Mutating a nanobody against UPF0246 protein FGF04_24360

The target is UPF0246 protein FGF04_24360: MLVLLPPSEGKAPSGRGAPLKPESLSLPGLAGARQAVLDELVELCAADEEKAREVLGLSEGLRGEIAKNVELRTAGARPAGEIYTGVLYDALDLASLDAVAKRRAARSLLVFSGLWGAVRVTDRIPSYRCSMGVKLPGLGALGAHWRAPMAVVLPDAAGTGLVLDLRSSAYAAAWKPKGEVAERTASVRVLHAPTRKVVSHFNKATKGRIVRSLMESGAEPSGPAELAEALRDLGYVVETAGVAGAGKVRMLDVLVDEVH

The starting nanobody, numbered sequentially along its chain, is our first template: QVQLQESGGGLVQPGGSLRLSCIASGRISDDYIFGWFRQVPGKERTFVSGIRWGRGSTYYVNSVKGRFTISRDRAKNTVYLQMNSLKPEDTAVYYCAAFDIKRLKLYWGQGTQVTVSS

Predicted starting complex, target first:
């Protein structure tokens, strides 16, 4: 099973240890594309703070994030699972998983990144600020930059099992499953019952908790139908939406019960 | 099951402060996320701030960071929203929410009106 996760916007501080070793990152086929983004991001942020802020889409209160990017080559790296924060990652709570579930998370979870493309939770990275939605002056739109290298690397990383796609739309632009891989791909919507309207804020918390439940249970669903059954066995109310068929990703609707 | 009661709303001038309280009745586990939402007439209810009941991790929408502080008192089963430097755009009905993330149950309070006007 491969689980595709969005990054958090905010990140924990860099570690105190050794700087990034680019050759140590998972998915070595991404190395050239990573270097290109790293070089332009560091140069942009070092040269002109105000231009960097505008290019990166940062408010005035987030200028300190630009300094973080300037230091990317020298800042201490730490496990990516410790870098990402926010509602999804708090609900996932990687640090409190037992040893078996931690090993399963290390091999199952991929976190998408505008800077790194995708990383495993055990990959050691510095803290950074760069959304996939950014358009860099030299490289252009990062979603487009990542598309070709991801198309080469991600089908092999997906293996033969389920792909669970929990990415936001900005990160989905970097890679869309096709053909046989798409048929093994599920995405999740979190909906209010009975209105079937999308749950706004608690959506990310629910997705993080679902991933945690899968890591703890050791469930290894082979495709969307088996994922729906595994989630029901874990106590979730799940409905399948859309059309099953060749080359199609399945949507699973996970229902939240509202009490007024 | 959980029942929520908000209090502390009212009329305040721009730059003023209010403290909202939300008293929860029923069994609250460490897995719950409490939140404050607000609603302007004719618009959907929007997130303001949240807190994990167990660990106390806090979350804020960007427009309130540095001005609003969420906290909880576990002994009193109460969640607070301290609202400082209030602006006219903060005018809304404020709702307390409790989310049982394990069971996917979302509980709402009845709301309290906050009005920021000169």
């Amino acid at each position: 099973m491969l689980v595709l996760l969005p990054p958090s916007e905010g990140k924990a501080p860099s570690g105190r240890g050794a700087p990034l070793k680019p050759e140590s990152l998972s998915l070595p086929g991404l190395a050239g594309a990573r270097q290109a983004v790293l070089d332009e991001l560091v140069e942009l942020c070092a040269a002109d703070e105000e231009k960097a802020r505008e290019v990166l889409g940062l408010s005035e209160g987030l200028r300190g994030e630009i300094a973080k990017n300037v230091e990317l080559r020298t800042a201490g790296a730490r496990p990516a699972g410790e870098i990402y924060t926010g509602v999804l990652y708090d609900a996932l709570d990687l640090a409190s998983l037992d040893a078996v579930a931690k090993r399963r998370a290390a091999r199952s979870l991929l976190v998408f990144s505008g800077l790194w493309g995708a990383v495993r939770v055990t990959d050691r990275i510095p803290s950074y600020r760069c959304s996939m939605g950014v358009k860099l002056p030299g490289l252009g739109a990062l979603g487009a930059h990542w598309r070709a290298p991801m198309a080469v690397v991600l089908p092999d990383a997906a293996g033969t099992g389920l792909v669970l796609d929990l990415r936001s739309s900005a990160y989905a632009a970097a890679w869309k499953p096709k053909g046989e891989v798409a048929e093994r791909t599920a995405s999740v919507r979190v909906l209010h019952a009975p209105t079937r309207k999308v749950v706004s804020h608690f959506n990310k918390a629910t997705k993080g908790r679902i991933v945690r439940s899968l890591m703890e249970s050791g469930a290894e669903p082979s495709g969307p139908a088996e994922l729906a059954e595994a989630l029901r066995d874990l106590g979730y109310v799940v409905e399948t939406a859309g059309v099953a068929g060749a080359g199609k990703v399945r949507m699973l609707d996970v229902l939240v019960d509202e009490v007024h | 099951q959980v029942q929520l009661q908000e209090s502390g709303g009212g009329l305040v001038q721009p730059g003023g402060s209010l403290r909202l309280s939300c008293i929860a009745s029923g069994r609250i586990s460490d897995d719950y996320i409490f939140g404050w939402f607000r609603q302007v007439p004719g618009k959907e209810r929007t997130f303001v701030s949240g807190i994990r009941w167990g660990r106390g991790s806090t979350y804020y929408v960007n427009s309130v960071k540095g001005r609003f502080t969420i906290s909880r008192d576990r002994a009193k089963n109460t969640v607070y929203l301290q609202m400082n430097s209030l602006k006219p755009e903060d005018t809304a009905v404020y709702y307390c929410a409790a989310f049982d993330i394990k069971r996917l149950k979302l509980y709402w309070g009845q709301g309290t009106q906050v009005t920021v006007s000169s």

Every structure here, and every gain, loss or tie in binding, is a computational estimate rather than a measurement.

The first variant puts arginine in place of the nanobody's Lys102, a CDR3 residue lying against the target's like-charged Arg209. Is it predicted to bind more or less avidly than the template? About equally, so the template stays. Arginine no longer packs against Arg209 but remains close, probably preserving any repulsion.

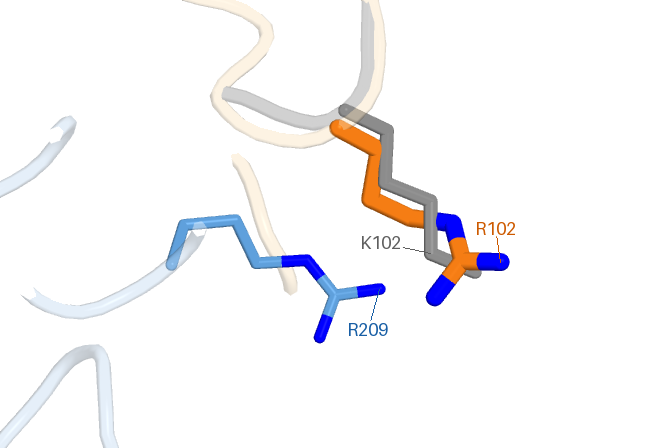
Arginine in place of Lys102 near target Arg209, with the old side chain gray, the new one orange and the target blue. In every panel, a dashed line is a polar contact in that particular model; the text follows the consensus of the predictions, so the two can differ.

In CDR2, Arg55 forms a salt bridge with target Asp93 and a hydrogen bond to the backbone of target Asp90. Does leucine in its place improve, impair or maintain binding? It likely maintains it, and arginine stays. Leucine finds no lasting contact, but the nanobody's Arg52 takes over the backbone bond, which may compensate.

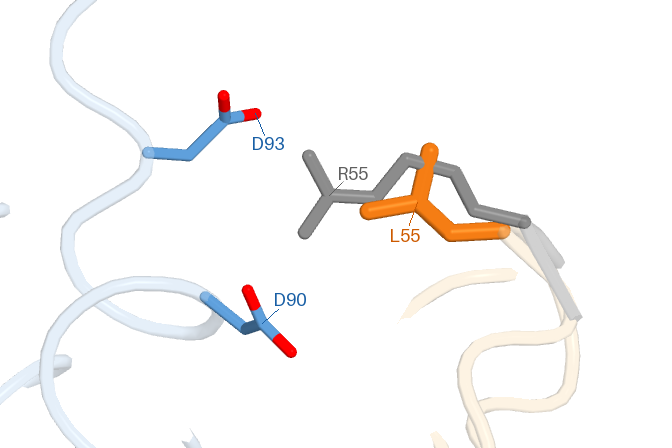
Leucine in place of Arg55, with target Asp90 and Asp93.

Ile101 in CDR3 rests on Ala205 and Arg209 in a target helix. Would leucine in its place be preferred? Yes, it is predicted to bind better, and this variant becomes the template. Leucine keeps both contacts and also reaches target Ala91, while the nanobody's Asp31 gains a salt bridge to Arg209. Branching farther from the backbone may suit this surface.

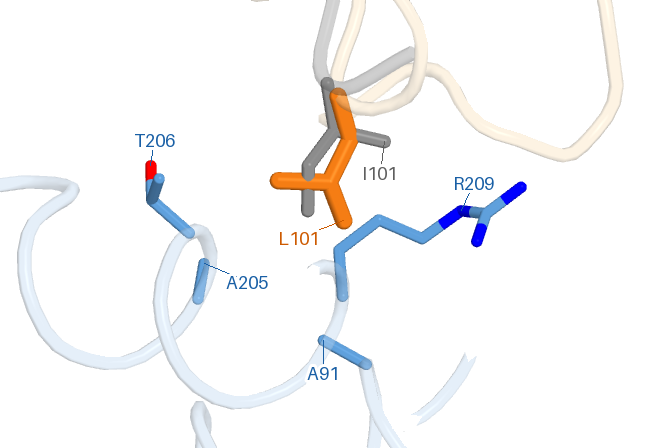
Leucine in place of Ile101, with target Ala91, Ala205, Thr206 and Arg209.

Ser29 in CDR1 has no consistent contact with the target. With threonine in its place, should we expect tighter or weaker binding? Neither, by the prediction, so serine remains. Threonine also stays clear of the target, leaving its extra methyl group little to contribute.

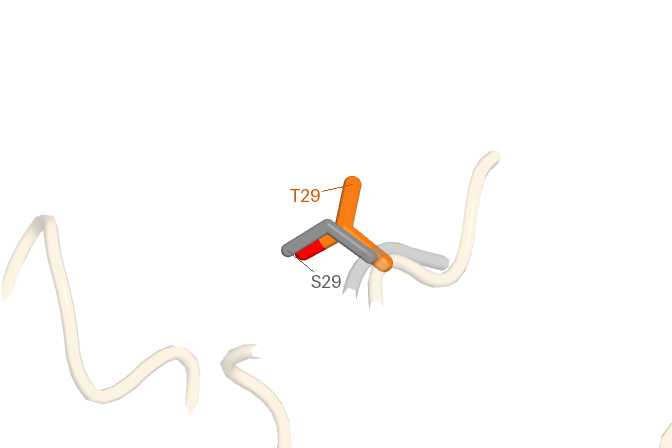
Threonine in place of Ser29, with no target residue near enough to draw.

The next variant has histidine in place of Arg52, threonine in place of both Ser57 and Phe99, and glycine in place of Leu101. In CDR2, Arg52 and Ser57 hydrogen-bond to target Asp90. In CDR3, Phe99 touches target Phe202 and Val256, and Leu101 covers target Ala91, Ala205 and Arg209. Does the combination help, hurt or change nothing? It likely hurts greatly, and is dropped. No reliable bound arrangement emerges. Losing two hydrophobic side chains is a plausible cause, but no single mutation can be blamed.

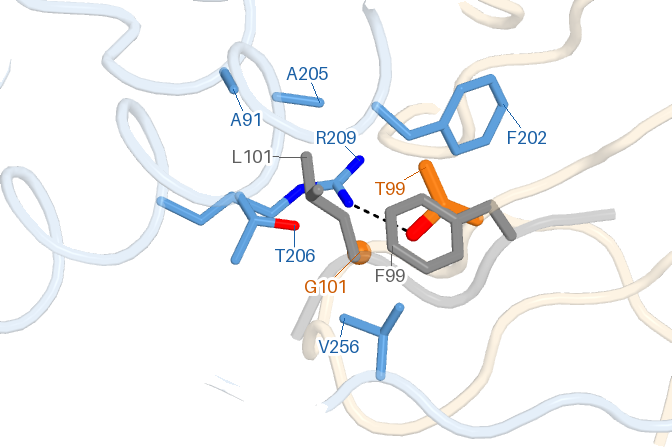
Threonine in place of Phe99 and glycine in place of Leu101, with target residues including Phe202, Ala205 and Arg209.

Leu106 in CDR3 sits against target Phe202 and Glu258, and its backbone hydrogen-bonds to those of target Asp257 and Val259. Would lysine in its place be the better choice? No, the template is predicted to bind better. The backbone bonds and Glu258 contact survive, but the Phe202 contact disappears. A positive charge near glutamate apparently cannot make up for the lost hydrophobic fit.

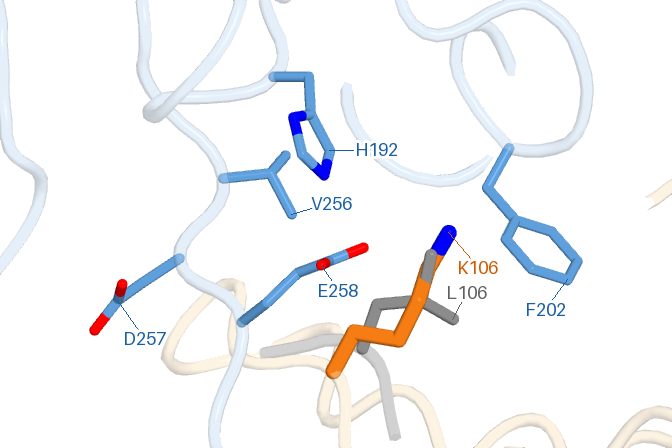
Lysine in place of Leu106, with target His192, Phe202, Val256, Asp257 and Glu258.

Next door, Tyr107 leans on target Val259. Does phenylalanine in its place make binding more or less avid? The computed binding is about the same, and tyrosine stays. The ring still meets Val259, suggesting that the hydroxyl matters little. The nanobody's Asp31 loses its salt bridge without evident cost.

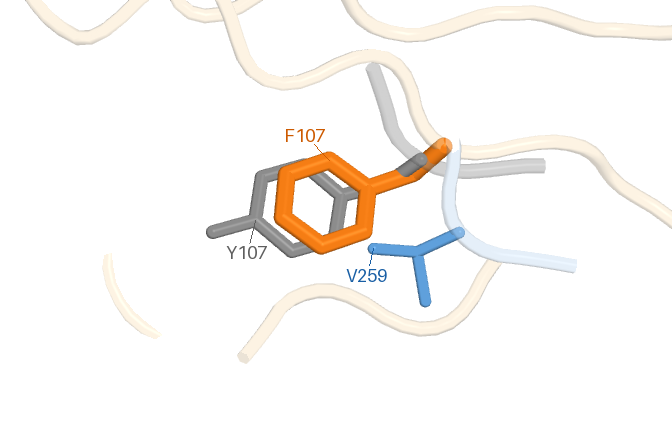
Phenylalanine in place of Tyr107, with target Val259.

Another variant combines glutamate in place of Ile33 in CDR1, glycine in place of Arg55, leucine in place of Phe99 and arginine in place of Lys105 in CDR3. Ile33 touches target Phe202, and Phe99 touches both that ring and target Val256. Arg55 now forms salt bridges with target Asp90 and Asp93, while Lys105 only grazes target Asp257 and Val259. Is binding improved, impaired or maintained? Likely improved, and all four mutations enter the template.

Glu33 and Leu99 both touch target Phe202, Arg105 settles against target Val259, and the Gly55 backbone hydrogen-bonds to target Asp90. The nanobody's Arg52 gains packing on target Val87 and Asp90, though its own Tyr59 neighbor in CDR2 loses a hydrogen bond to Asp90. Glycine's flexibility may help the loop fit there, but the gain can only be credited to the group.

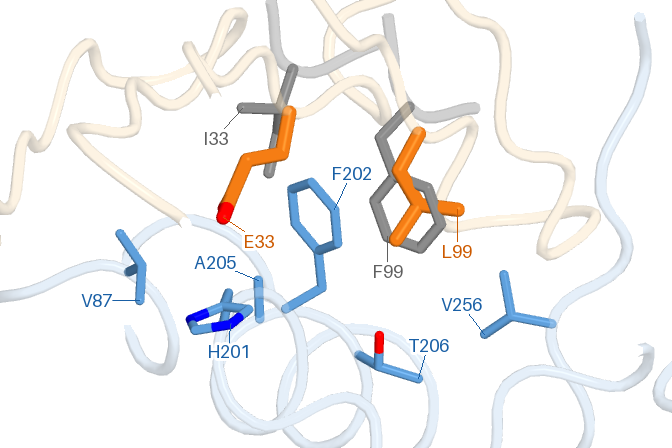
Leucine in place of Phe99 and glutamate in place of Ile33, with target residues including His201, Phe202 and Val256.

Now take lysine in place of Ser57, tyrosine in place of Leu101, glutamate in place of Leu104 and phenylalanine in place of Leu106. Ser57 nestles against target Gly86, Val87 and Asp90. Leu101 meets target Ala205, Thr206 and Arg209; Leu104 meets target Thr206, Tyr236 and Val256; and Leu106 meets target Phe202. Would this variant be preferred? No, the template is predicted to bind far better. The variant cannot be placed on the target with confidence. Larger side chains may crowd the interface, and glutamate brings charge to a largely nonpolar patch, but these effects cannot be separated.

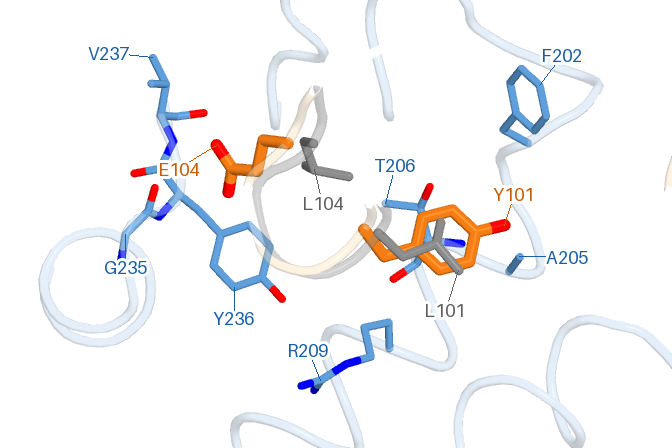
Glutamate in place of Leu104 and tyrosine in place of Leu101, laid onto the template's pose near target Thr206, Arg209 and Tyr236.

What about phenylalanine in place of Leu106 alone, where leucine touches target Phe202: is binding tighter or weaker? It is predicted to be weaker, so leucine stays. Phenylalanine keeps the Phe202 contact and the backbone bonds, so the contacts do not explain the loss. Since lysine also falls short, the site may favor leucine's shape as well as its hydrophobicity.

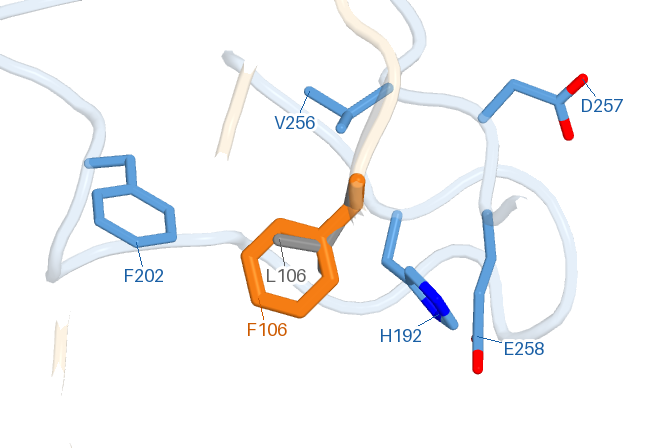
Phenylalanine in place of Leu106, with target His192, Phe202, Val256, Asp257 and Glu258.

Arg52 lies across target Val87, Asp90 and Ala91, forming a salt bridge with the aspartate. Does methionine in its place strengthen, weaken or preserve binding? It likely preserves it, and the template is unchanged. Methionine touches the same residues plus target Ala205, while the salt bridge and the bond from the nanobody's Gly55 to Asp90 disappear. Added nonpolar packing may offset those losses.

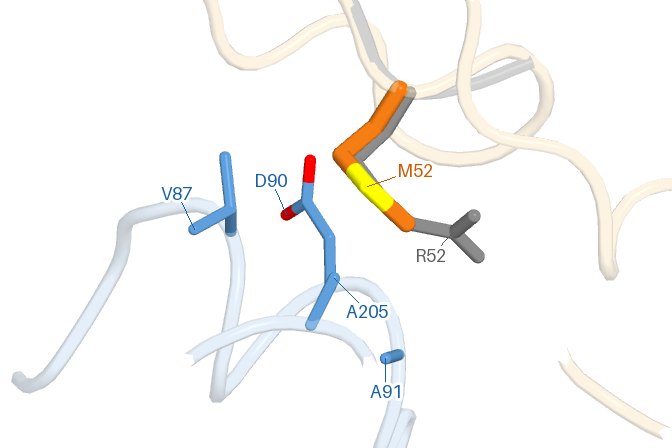
Methionine in place of Arg52, with target Val87, Asp90, Ala91 and Ala205.

Asp30 in CDR1 has no regular partner on the target. Would asparagine in its place have the edge? No, neither design is predicted to bind better, so aspartate remains. Asparagine finds no partner either, which probably explains why removing the charge matters so little.

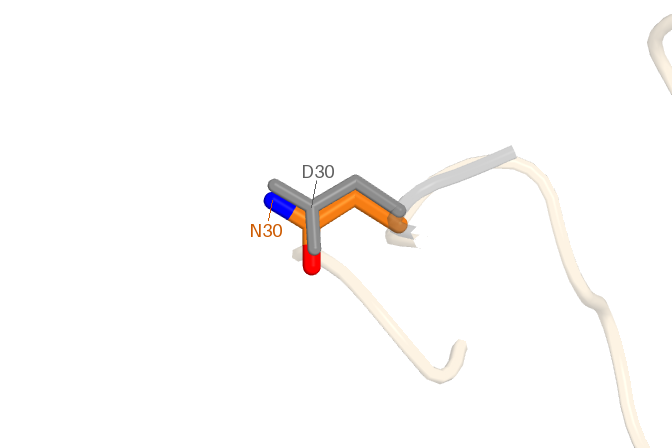
Asparagine in place of Asp30, with no target residue near enough to draw.

Leu99 touches target Phe202, and phenylalanine in its place restores the starting residue. Does this variant bind more or less avidly? About equally in the prediction, and leucine stays. The ring regains target Val256, and elsewhere some packing is traded for hydrogen bonds. Leu99 therefore seems unnecessary for the earlier four-mutation gain.

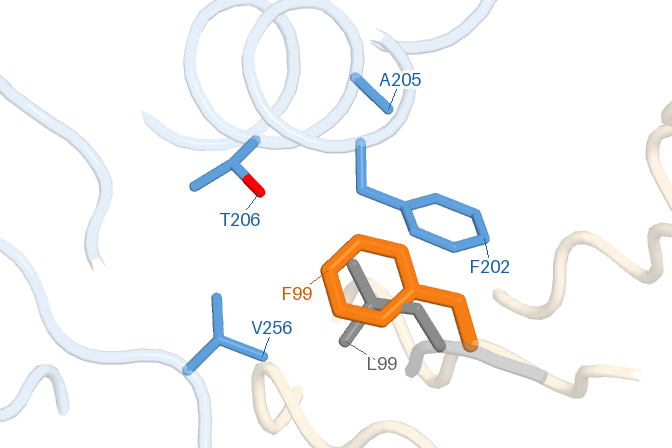
Phenylalanine in place of Leu99, with target Phe202, Ala205, Thr206 and Val256.

Consider valine in place of Leu101, isoleucine in place of Leu106, and phenylalanine in place of both Leu104 and Tyr107. The leucines cover the target helix from Phe202 to Arg209, along with target Tyr236 and Val256, while Tyr107 touches target Val259. Do these mutations improve, impair or maintain binding? They likely impair it severely, and are discarded. No dependable complex is predicted. Phe107 alone is neutral in an earlier template, so the altered shapes at the leucine positions are the likelier cause, though none is singled out.

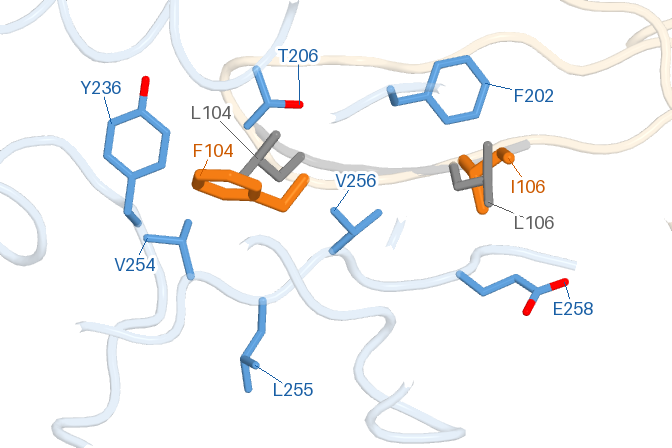
Phenylalanine in place of Leu104 and isoleucine in place of Leu106, laid onto the template's pose near target Phe202, Tyr236 and Val256.

The best design, predicted to bind better than the start, carries Glu33, Gly55, Leu99, Leu101 and Arg105: QVQLQESGGGLVQPGGSLRLSCIASGRISDDYEFGWFRQVPGKERTFVSGIRWGGGSTYYVNSVKGRFTISRDRAKNTVYLQMNSLKPEDTAVYYCAALDLKRLRLYWGQGTQVTVSS

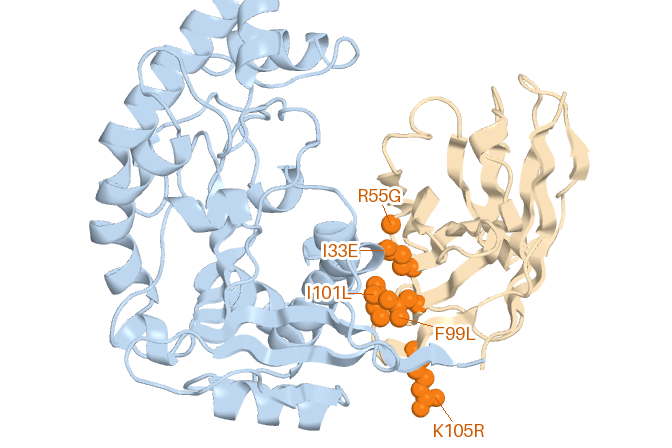
The final complex, with the target pale blue, the nanobody pale orange and the side chains that differ from the start as orange spheres.

For this target, the predictions favor a CDR3 with leucines at 101, 104 and 106, covering the target's Phe202 to Arg209 helix and nearby Tyr236 and Val256, while the loop's backbone pairs with target Asp257 and Val259. Nanobody position 99 accepts leucine or phenylalanine, and 107 tyrosine or phenylalanine. Around target Asp90, the favored CDR2 offers hydrogen bonds from small residues at 55 to 57 and a long side chain, arginine or methionine, at 52. Glu33, Gly55 and Arg105 are supported only as a set.

The predictions argue against lysine or phenylalanine at nanobody position 106, and against combinations that strip, enlarge or reshape the leucine cluster. Keeping those side chains hydrophobic appears insufficient unless their shapes also fit.